Engineer: What surface does the binder cover on this bacterial polymerase nucleotidyl transferase domain-containing protein?

The target is: MNKSEIIEILKTLKPQYQQEGMNIVGLFGSFARGEEKSDSDVDIVYEIEKGKTFSMFKYLKYLADLEKSLQHKVDLVRAETIKTDLKPYIYKDMIYV

The starting design, a 63-residue minibinder, is: SYITSRQLRRILAPLLPRLKAAIRNGASDAAIQKVINGFKRALKLKGVDTSDDEVLEYHRLNN

This is the structural model for those sequences.
């Protein structure tokens, strides 16, 4: 599975997740750069709608759902918690969804 | 600090049986709280705020 196939799946899931206050922002990392290996994680940035709760159950549910949909291990990264010095590296190559 | 979701799962995997054992064996409140805090700290690195009740409910659902 390449970045184009991943982006299509994420575009399909985005409106469903957004109804629950979980907004998929984009794909970053090795898949976004076309440098993925067979054991690479799919790296995804997401954000939570202001005023919405985001619990452990919801986080684990989205992680499991994304891994099933993408047939890969996933790294879910919350935009609001990205350290300032990491932002250039994450957003530089990001493909927005 | 930052961790990946794979690293989170590695941290959480041993914590669940430790919590189960601690509750079953009647460990002190402090010992149980230490395991609960391990869950909360790891999840906070992924931007997830977790309550004690959520950790305990997760334990019940996985037993």
């Amino acid at each position: 599975m390449n970045k184009s196939e991943i982006i299509e799946i994420l575009k399909t899931l985005k409106p469903q997740y957004q109804q629950e206050g979980m907004n998929i922002v984009g794909l970053f990392g090795s898949f976004a750069r076309g440098e993925e290996k067979s054991d690479s994680d799919v790296d995804i940035v997401y954000e939570i709608e202001k005023g919405k709760t985001f619990s452990m159950f919801k986080y684990l549910k989205y992680l499991a759902d994304l891994e099933k949909s993408l047939q890969h291990k996933v790294d879910l990264v919350r935009a609001e918690t990205i350290k300032t010095d990491l932002k250039p590296y994450i957003y530089k190559d990001m493909i927005y969804v | 600090s930052y961790i990946t979701s794979r690293q989170l799962r590695r941290i959480l995997a041993p914590l669940l049986p430790r919590l189960k054992a601690a509750i079953r064996n009647g460990a002190s409140d402090a010992a149980i709280q230490k395991v609960i805090n391990g869950f909360k700290r790891a999840l906070k690195l992924k931007g997830v705020d977790t309550s004690d009740d959520e950790v305990l409910e997760y334990h019940r659902l996985n037993n």

Analyst: It covers a hydrophobic helix face made of target M56, F57, Y59, L60 and L63, the neighboring strand around D75, and a charged rim including D41, E67 and K73. The binder meets these with its three helices and adjoining loops. Every structure here is a model, and every verdict on binding comes from a computed interface score rather than a measurement.

Engineer: What happens with N37D and L43F, both in the binder's second helix?

Analyst: The mutant scores far above the start and becomes the working design. L43 touches only target M56, whereas F43 also reaches Y59 and L60, although binder V48 loses M56. Position 37 makes no lasting contact as either residue. The broad ring plausibly fills the hydrophobic face better, but the two substitutions are not separated.

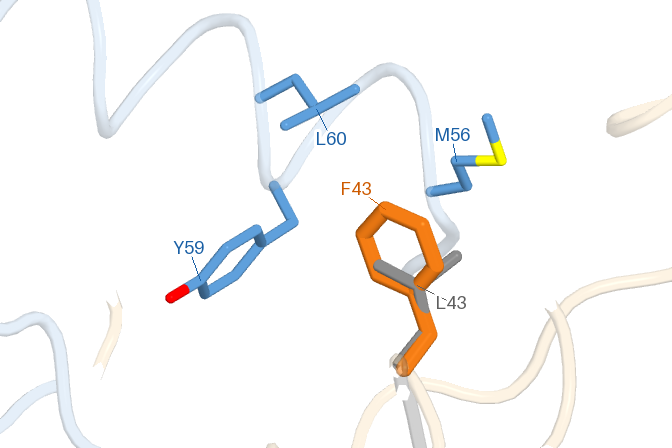
L43F beside target M56, Y59 and L60, with the old side chain gray, the new one orange and target residues blue. Here and below, any dashes link polar atoms that lie close in one sampled model; the text follows the consensus of the predictions, so the two can differ.

Engineer: How about R9K in the first helix, with V48A in the loop after the second?

Analyst: That is a much poorer predicted binder. K9 keeps arginine's salt bridge to target E67 but gives up L63, and A48 keeps target F54 and S55 but falls short of Y59. Binder S5 also loses a hydrogen bond to target D75. A new backbone hydrogen bond between binder D49 and target F54 apparently cannot compensate.

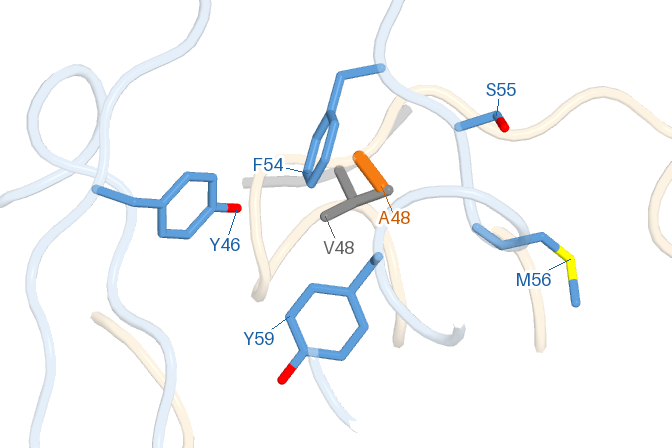
V48A with target Y46, F54, S55, M56 and Y59.

Engineer: What does Y58N do in the third helix?

Analyst: It scores far below the working design. Y58 lies against target M56, F57 and L60, and with asparagine the complex cannot be modelled reliably. A small polar amide is probably a poor cover for those greasy side chains.

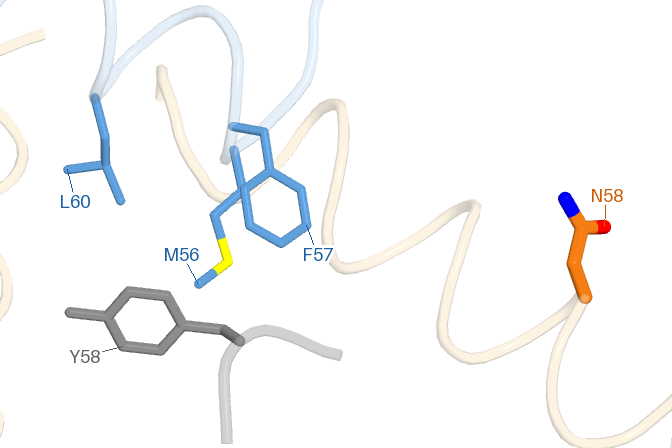
Y58N overlaid on the earlier design's pose, with target M56, F57 and L60.

Engineer: And L8V, in the first helix?

Analyst: Predicted binding is much poorer. L8 rests against target Y59, while the valine mutant has no dependable placement. Valine is still hydrophobic, but it is shorter and less comfortable in a helix, and either could matter.

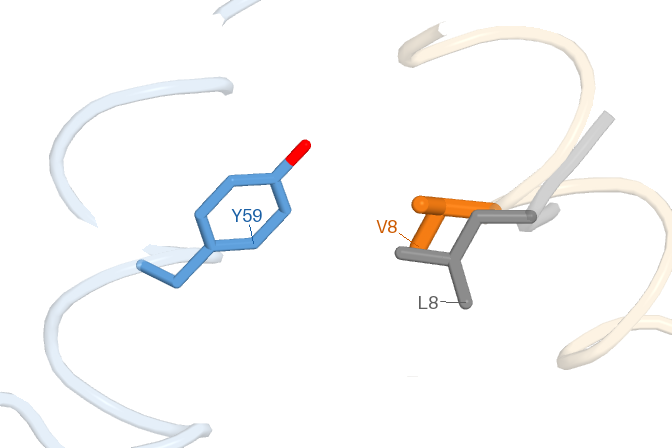
L8V with target Y59.

Engineer: Suppose V48A is paired with K34E in the second helix.

Analyst: This mutant scores below the working design. Position 34 has no persistent target contact before or after. A48 again loses target Y59 as binder D49 bonds to the backbone of target F54, and binder R9 slips off L63. Both alanine mutants lose ground, which suggests that valine's reach is useful, though V48A never appears alone.

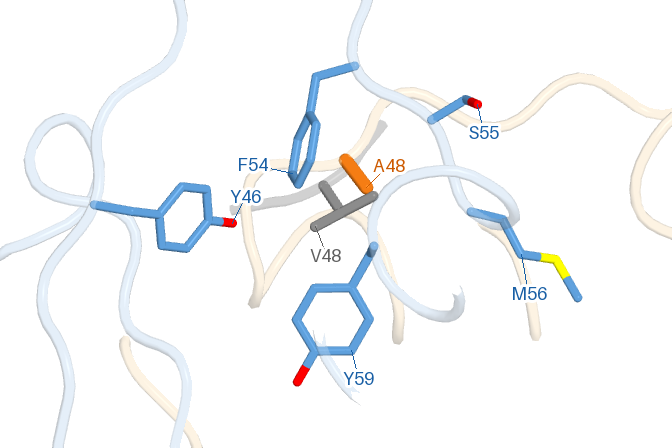
V48A with target Y46, F54, S55, M56 and Y59.

Engineer: What of T4R, near the N-terminus, together with Y58F?

Analyst: The pair scores far below the working design. T4 sits against target D75 and Y58 against M56, F57 and L60, but the mutant's pose is too uncertain to read. Arginine may crowd the strand despite its complementary charge, or the tyrosine hydroxyl may matter.

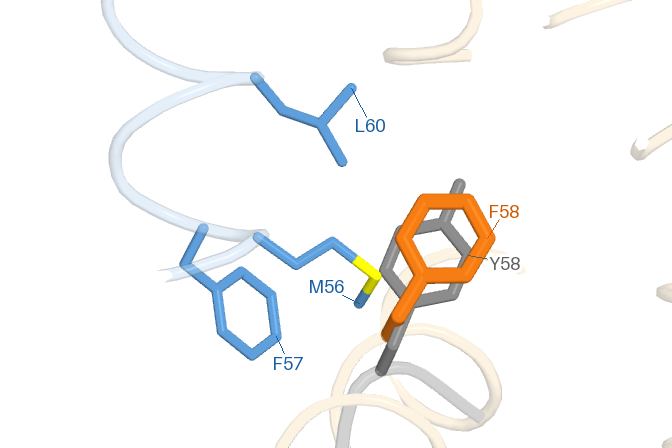
Y58F with target M56, F57 and L60.

Engineer: How does F43M fare?

Analyst: It is a far poorer predicted binder. The ring spanning target M56, Y59 and L60 becomes a flexible chain, and no reliable complex emerges. Hydrophobicity alone seems insufficient here, which supports a role for F43 in the earlier gain.

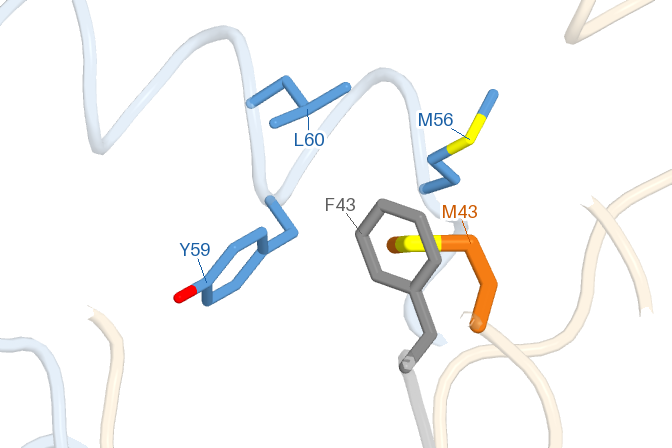
F43M with target M56, Y59 and L60.

Engineer: What about Y2E and I3M, in the N-terminal loop?

Analyst: Together they score below the working design. There Y2 only grazes target K83, whereas E2 lies against it and forms a salt bridge. Position 3 just brushes target D75 either way. The contacts don't explain the decline, and an added salt bridge evidently guarantees nothing.

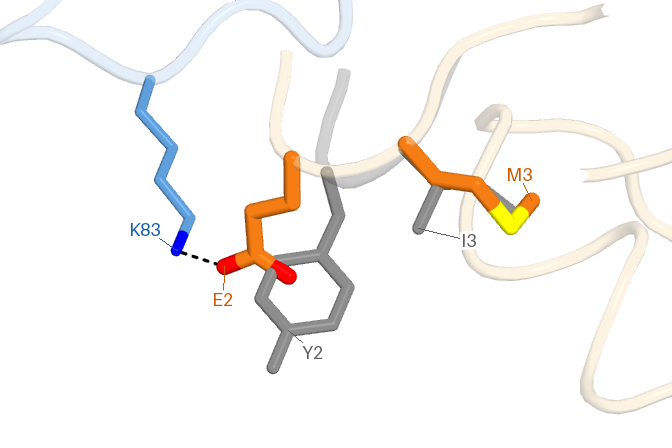
Y2E and I3M with target K83.

Engineer: And Y2F with R6Y, at the start of the first helix?

Analyst: The result is a poorer predicted binder. F2 settles against target K83, but Y6 makes no sustained contact, giving up arginine's salt bridge to D41 and hydrogen bond to the D39 backbone. That loss is the likelier cause, even though binder R9 no longer sits close to the like-charged target K73.

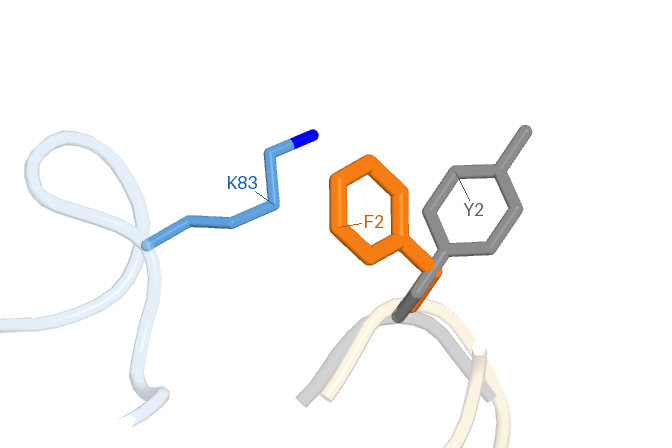
Y2F with target K83.

Engineer: What comes of K46I in the second helix plus E54I in the third?

Analyst: They score far below the working design, and the model cannot place the mutant with confidence. K46 lies along target Y59, pairs with D75 and hydrogen-bonds to the L76 backbone. Binder E54 hydrogen-bonds to target S55 and touches F57. Isoleucine's side chain can supply none of those polar links, though the blame cannot be divided.

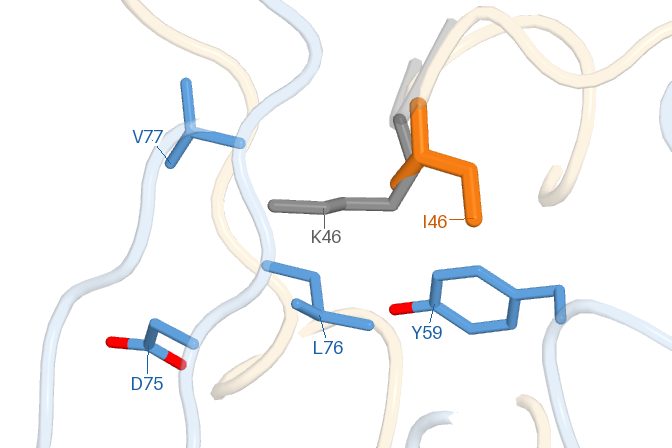
K46I with target Y59, D75, L76 and V77.

Engineer: What does F43V give?

Analyst: A much poorer predicted binder, with no trustworthy pose. Valine is probably too short to bridge target M56, Y59 and L60. Taken with leucine and methionine, it suggests that this spot favors a broad aromatic ring.

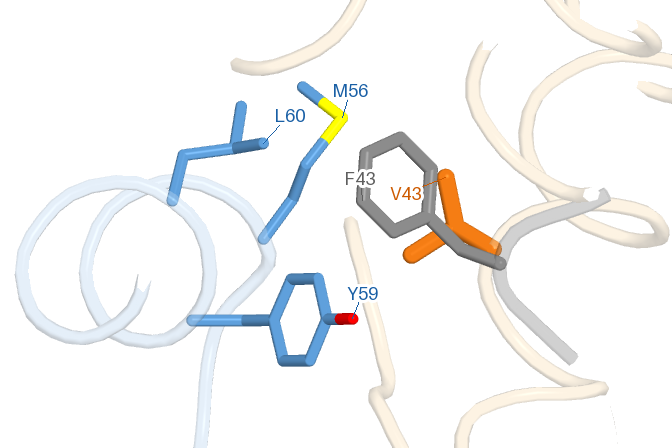
F43V with target M56, Y59 and L60.

Engineer: And E54R by itself?

Analyst: Its score falls far below the working design's. Glutamate contacts target S55 and F57, while arginine leaves the binder's position unresolved. Target K61 is nearby, so the reversed charge may be unwelcome, though no salt bridge to it is seen.

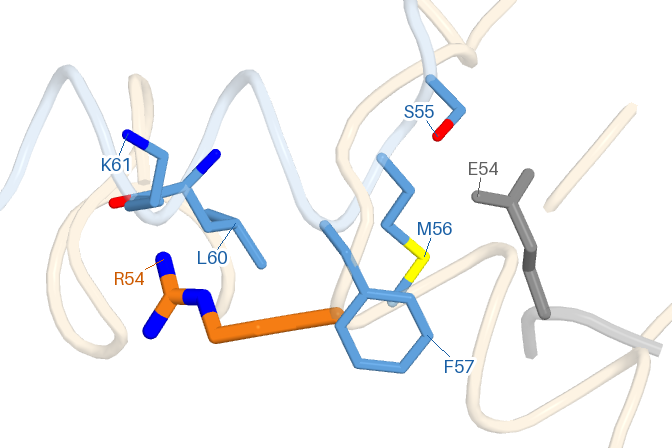
E54R overlaid on the earlier design's pose, with target S55, M56, F57, L60 and K61.

Engineer: What if E54I is combined with E57L, also in the third helix?

Analyst: That mutant also scores far lower, and its pose is uncertain. Both glutamates touch target F57, so hydrophobic replacements might look suitable. But they remove negative charge near target K58 and K61, along with the hydrogen bond to S55, which may outweigh any extra burial.

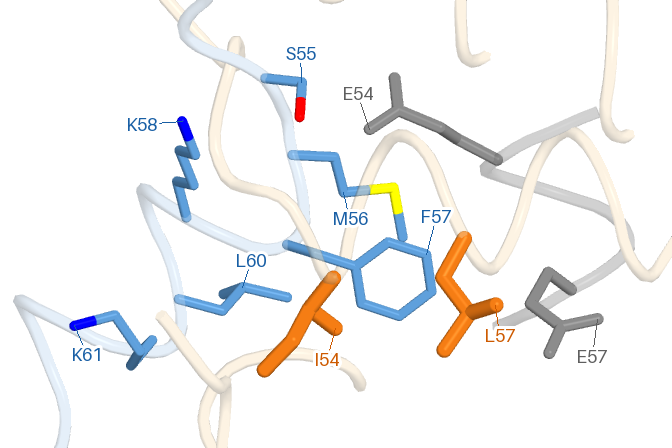
E54I and E57L overlaid on the earlier design's pose, with target S55, M56, F57, K58, L60 and K61.

Engineer: How do L8Y and L61N, near the C-terminus, turn out?

Analyst: They make a far poorer predicted binder that the model cannot dock reliably. L8 contacts target Y59, and L61 contacts target F57. Tyrosine may be too bulky for the first spot, or asparagine too polar for the second.

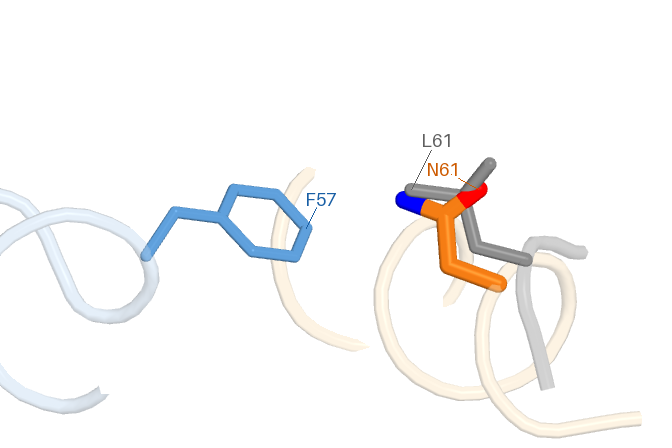
L61N with target F57.

Engineer: What about Y2K with R6I?

Analyst: This pair scores far below the working design. K2 loses tyrosine's light touch on target K83, perhaps through charge repulsion. I6 lies against target D41 and K73 but has neither the salt bridge nor the bond to the D39 backbone. Both mutants lacking R6 score lower, although both also alter position 2.

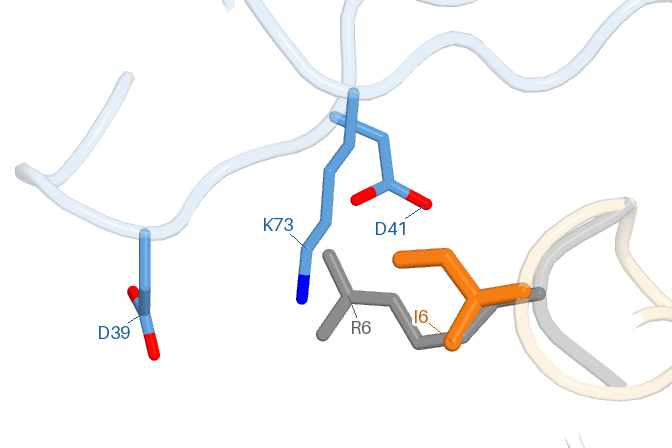
R6I with target D39, D41 and K73.

Engineer: And T50V, in the loop before the third helix?

Analyst: It is a poorer predicted binder. Valine touches target M56 just as threonine does, but the neighbors shift. Binder V48 leaves target S55, and binder E54 trades its S55 hydrogen bond and F57 contact for simple contact with S55. Binder R6 gains target K73. Threonine's hydroxyl may help shape this loop.

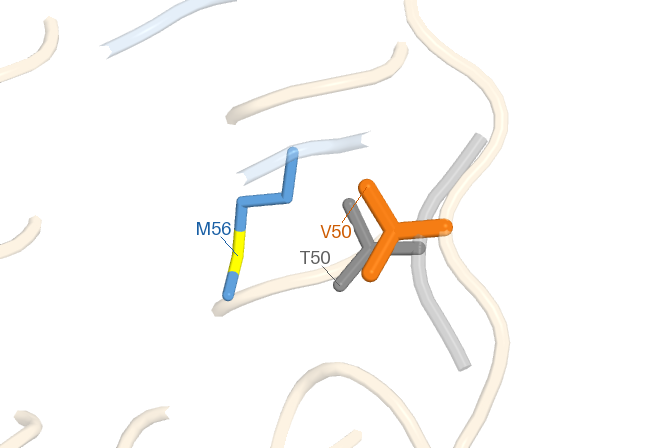
T50V with target M56.

Engineer: What does P14V do in the first helix?

Analyst: It scores above the working design and takes its place. Neither residue holds a contact with the target, so the effect is presumably indirect, perhaps because valine restores the backbone hydrogen-bond donor that proline lacks. Binder R6 gains contact with target K73 and V48 regains M56, while E54 loses its hydrogen bond to S55.

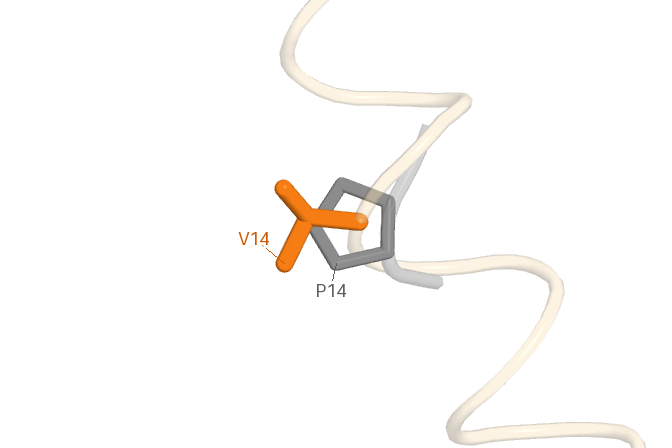
P14V, with no target residue close enough to be drawn.

Engineer: How does E54M fare on that background?

Analyst: Far below the new working design. Binder E54 now lies against target M56 and F57, and methionine yields no convincing pose. Since the S55 hydrogen bond is already gone, the common thread among replacements here may be loss of the negative charge.

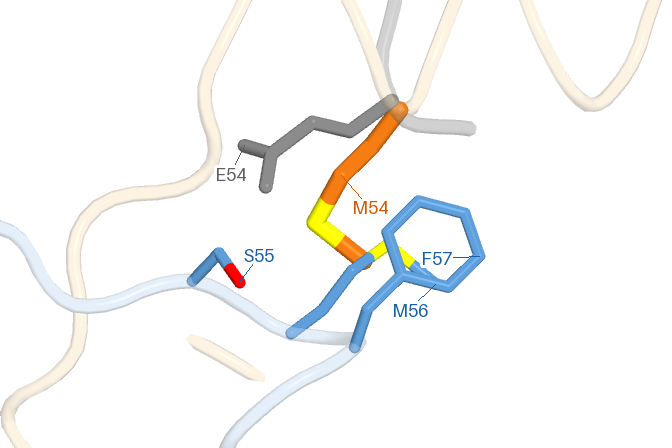
E54M overlaid on the earlier design's pose, with target S55, M56 and F57.

Engineer: Which design comes out best overall?

Analyst: The one carrying P14V, N37D and L43F, which scores far above the start and has a confidently predicted interface.

Its sequence is: SYITSRQLRRILAVLLPRLKAAIRNGASDAAIQKVIDGFKRAFKLKGVDTSDDEVLEYHRLNN

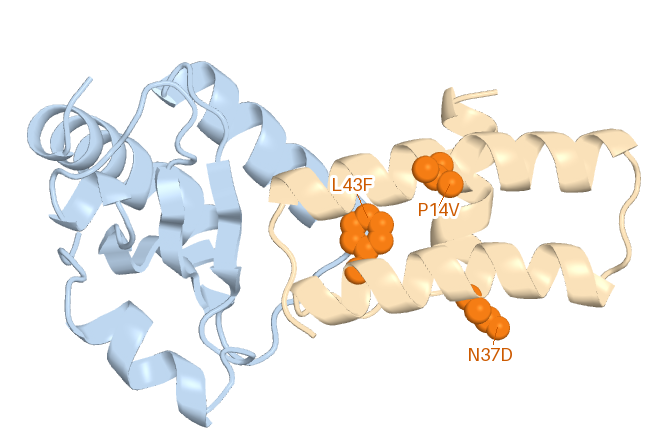
The whole final complex, with the target pale blue, the binder pale orange and side chains that differ from the start as orange spheres.

Engineer: So what does this target want from a binder?

Analyst: The predictions favor close hydrophobic cover of its helix face. That means an aromatic ring at binder position 43 across target M56, Y59 and L60, tyrosine at 58 against M56, F57 and L60, and leucine at 8 against Y59. Binder V48, T50 and L61 complete the cover.

Around that patch they favor matched polar groups: binder S5 and K46 at target D75 and the L76 backbone, R6 at D39 and D41, and R9 at E67. Much of that evidence comes from paired substitutions or, for S5, from contacts alone. The case for glutamate at binder position 54 is more direct, and away from the interface valine is preferred to proline at 14.

They argue against shrinking the hydrophobic anchors, removing the binder's charges at the rim, and assuming that a greasier side chain or one more salt bridge will improve the fit.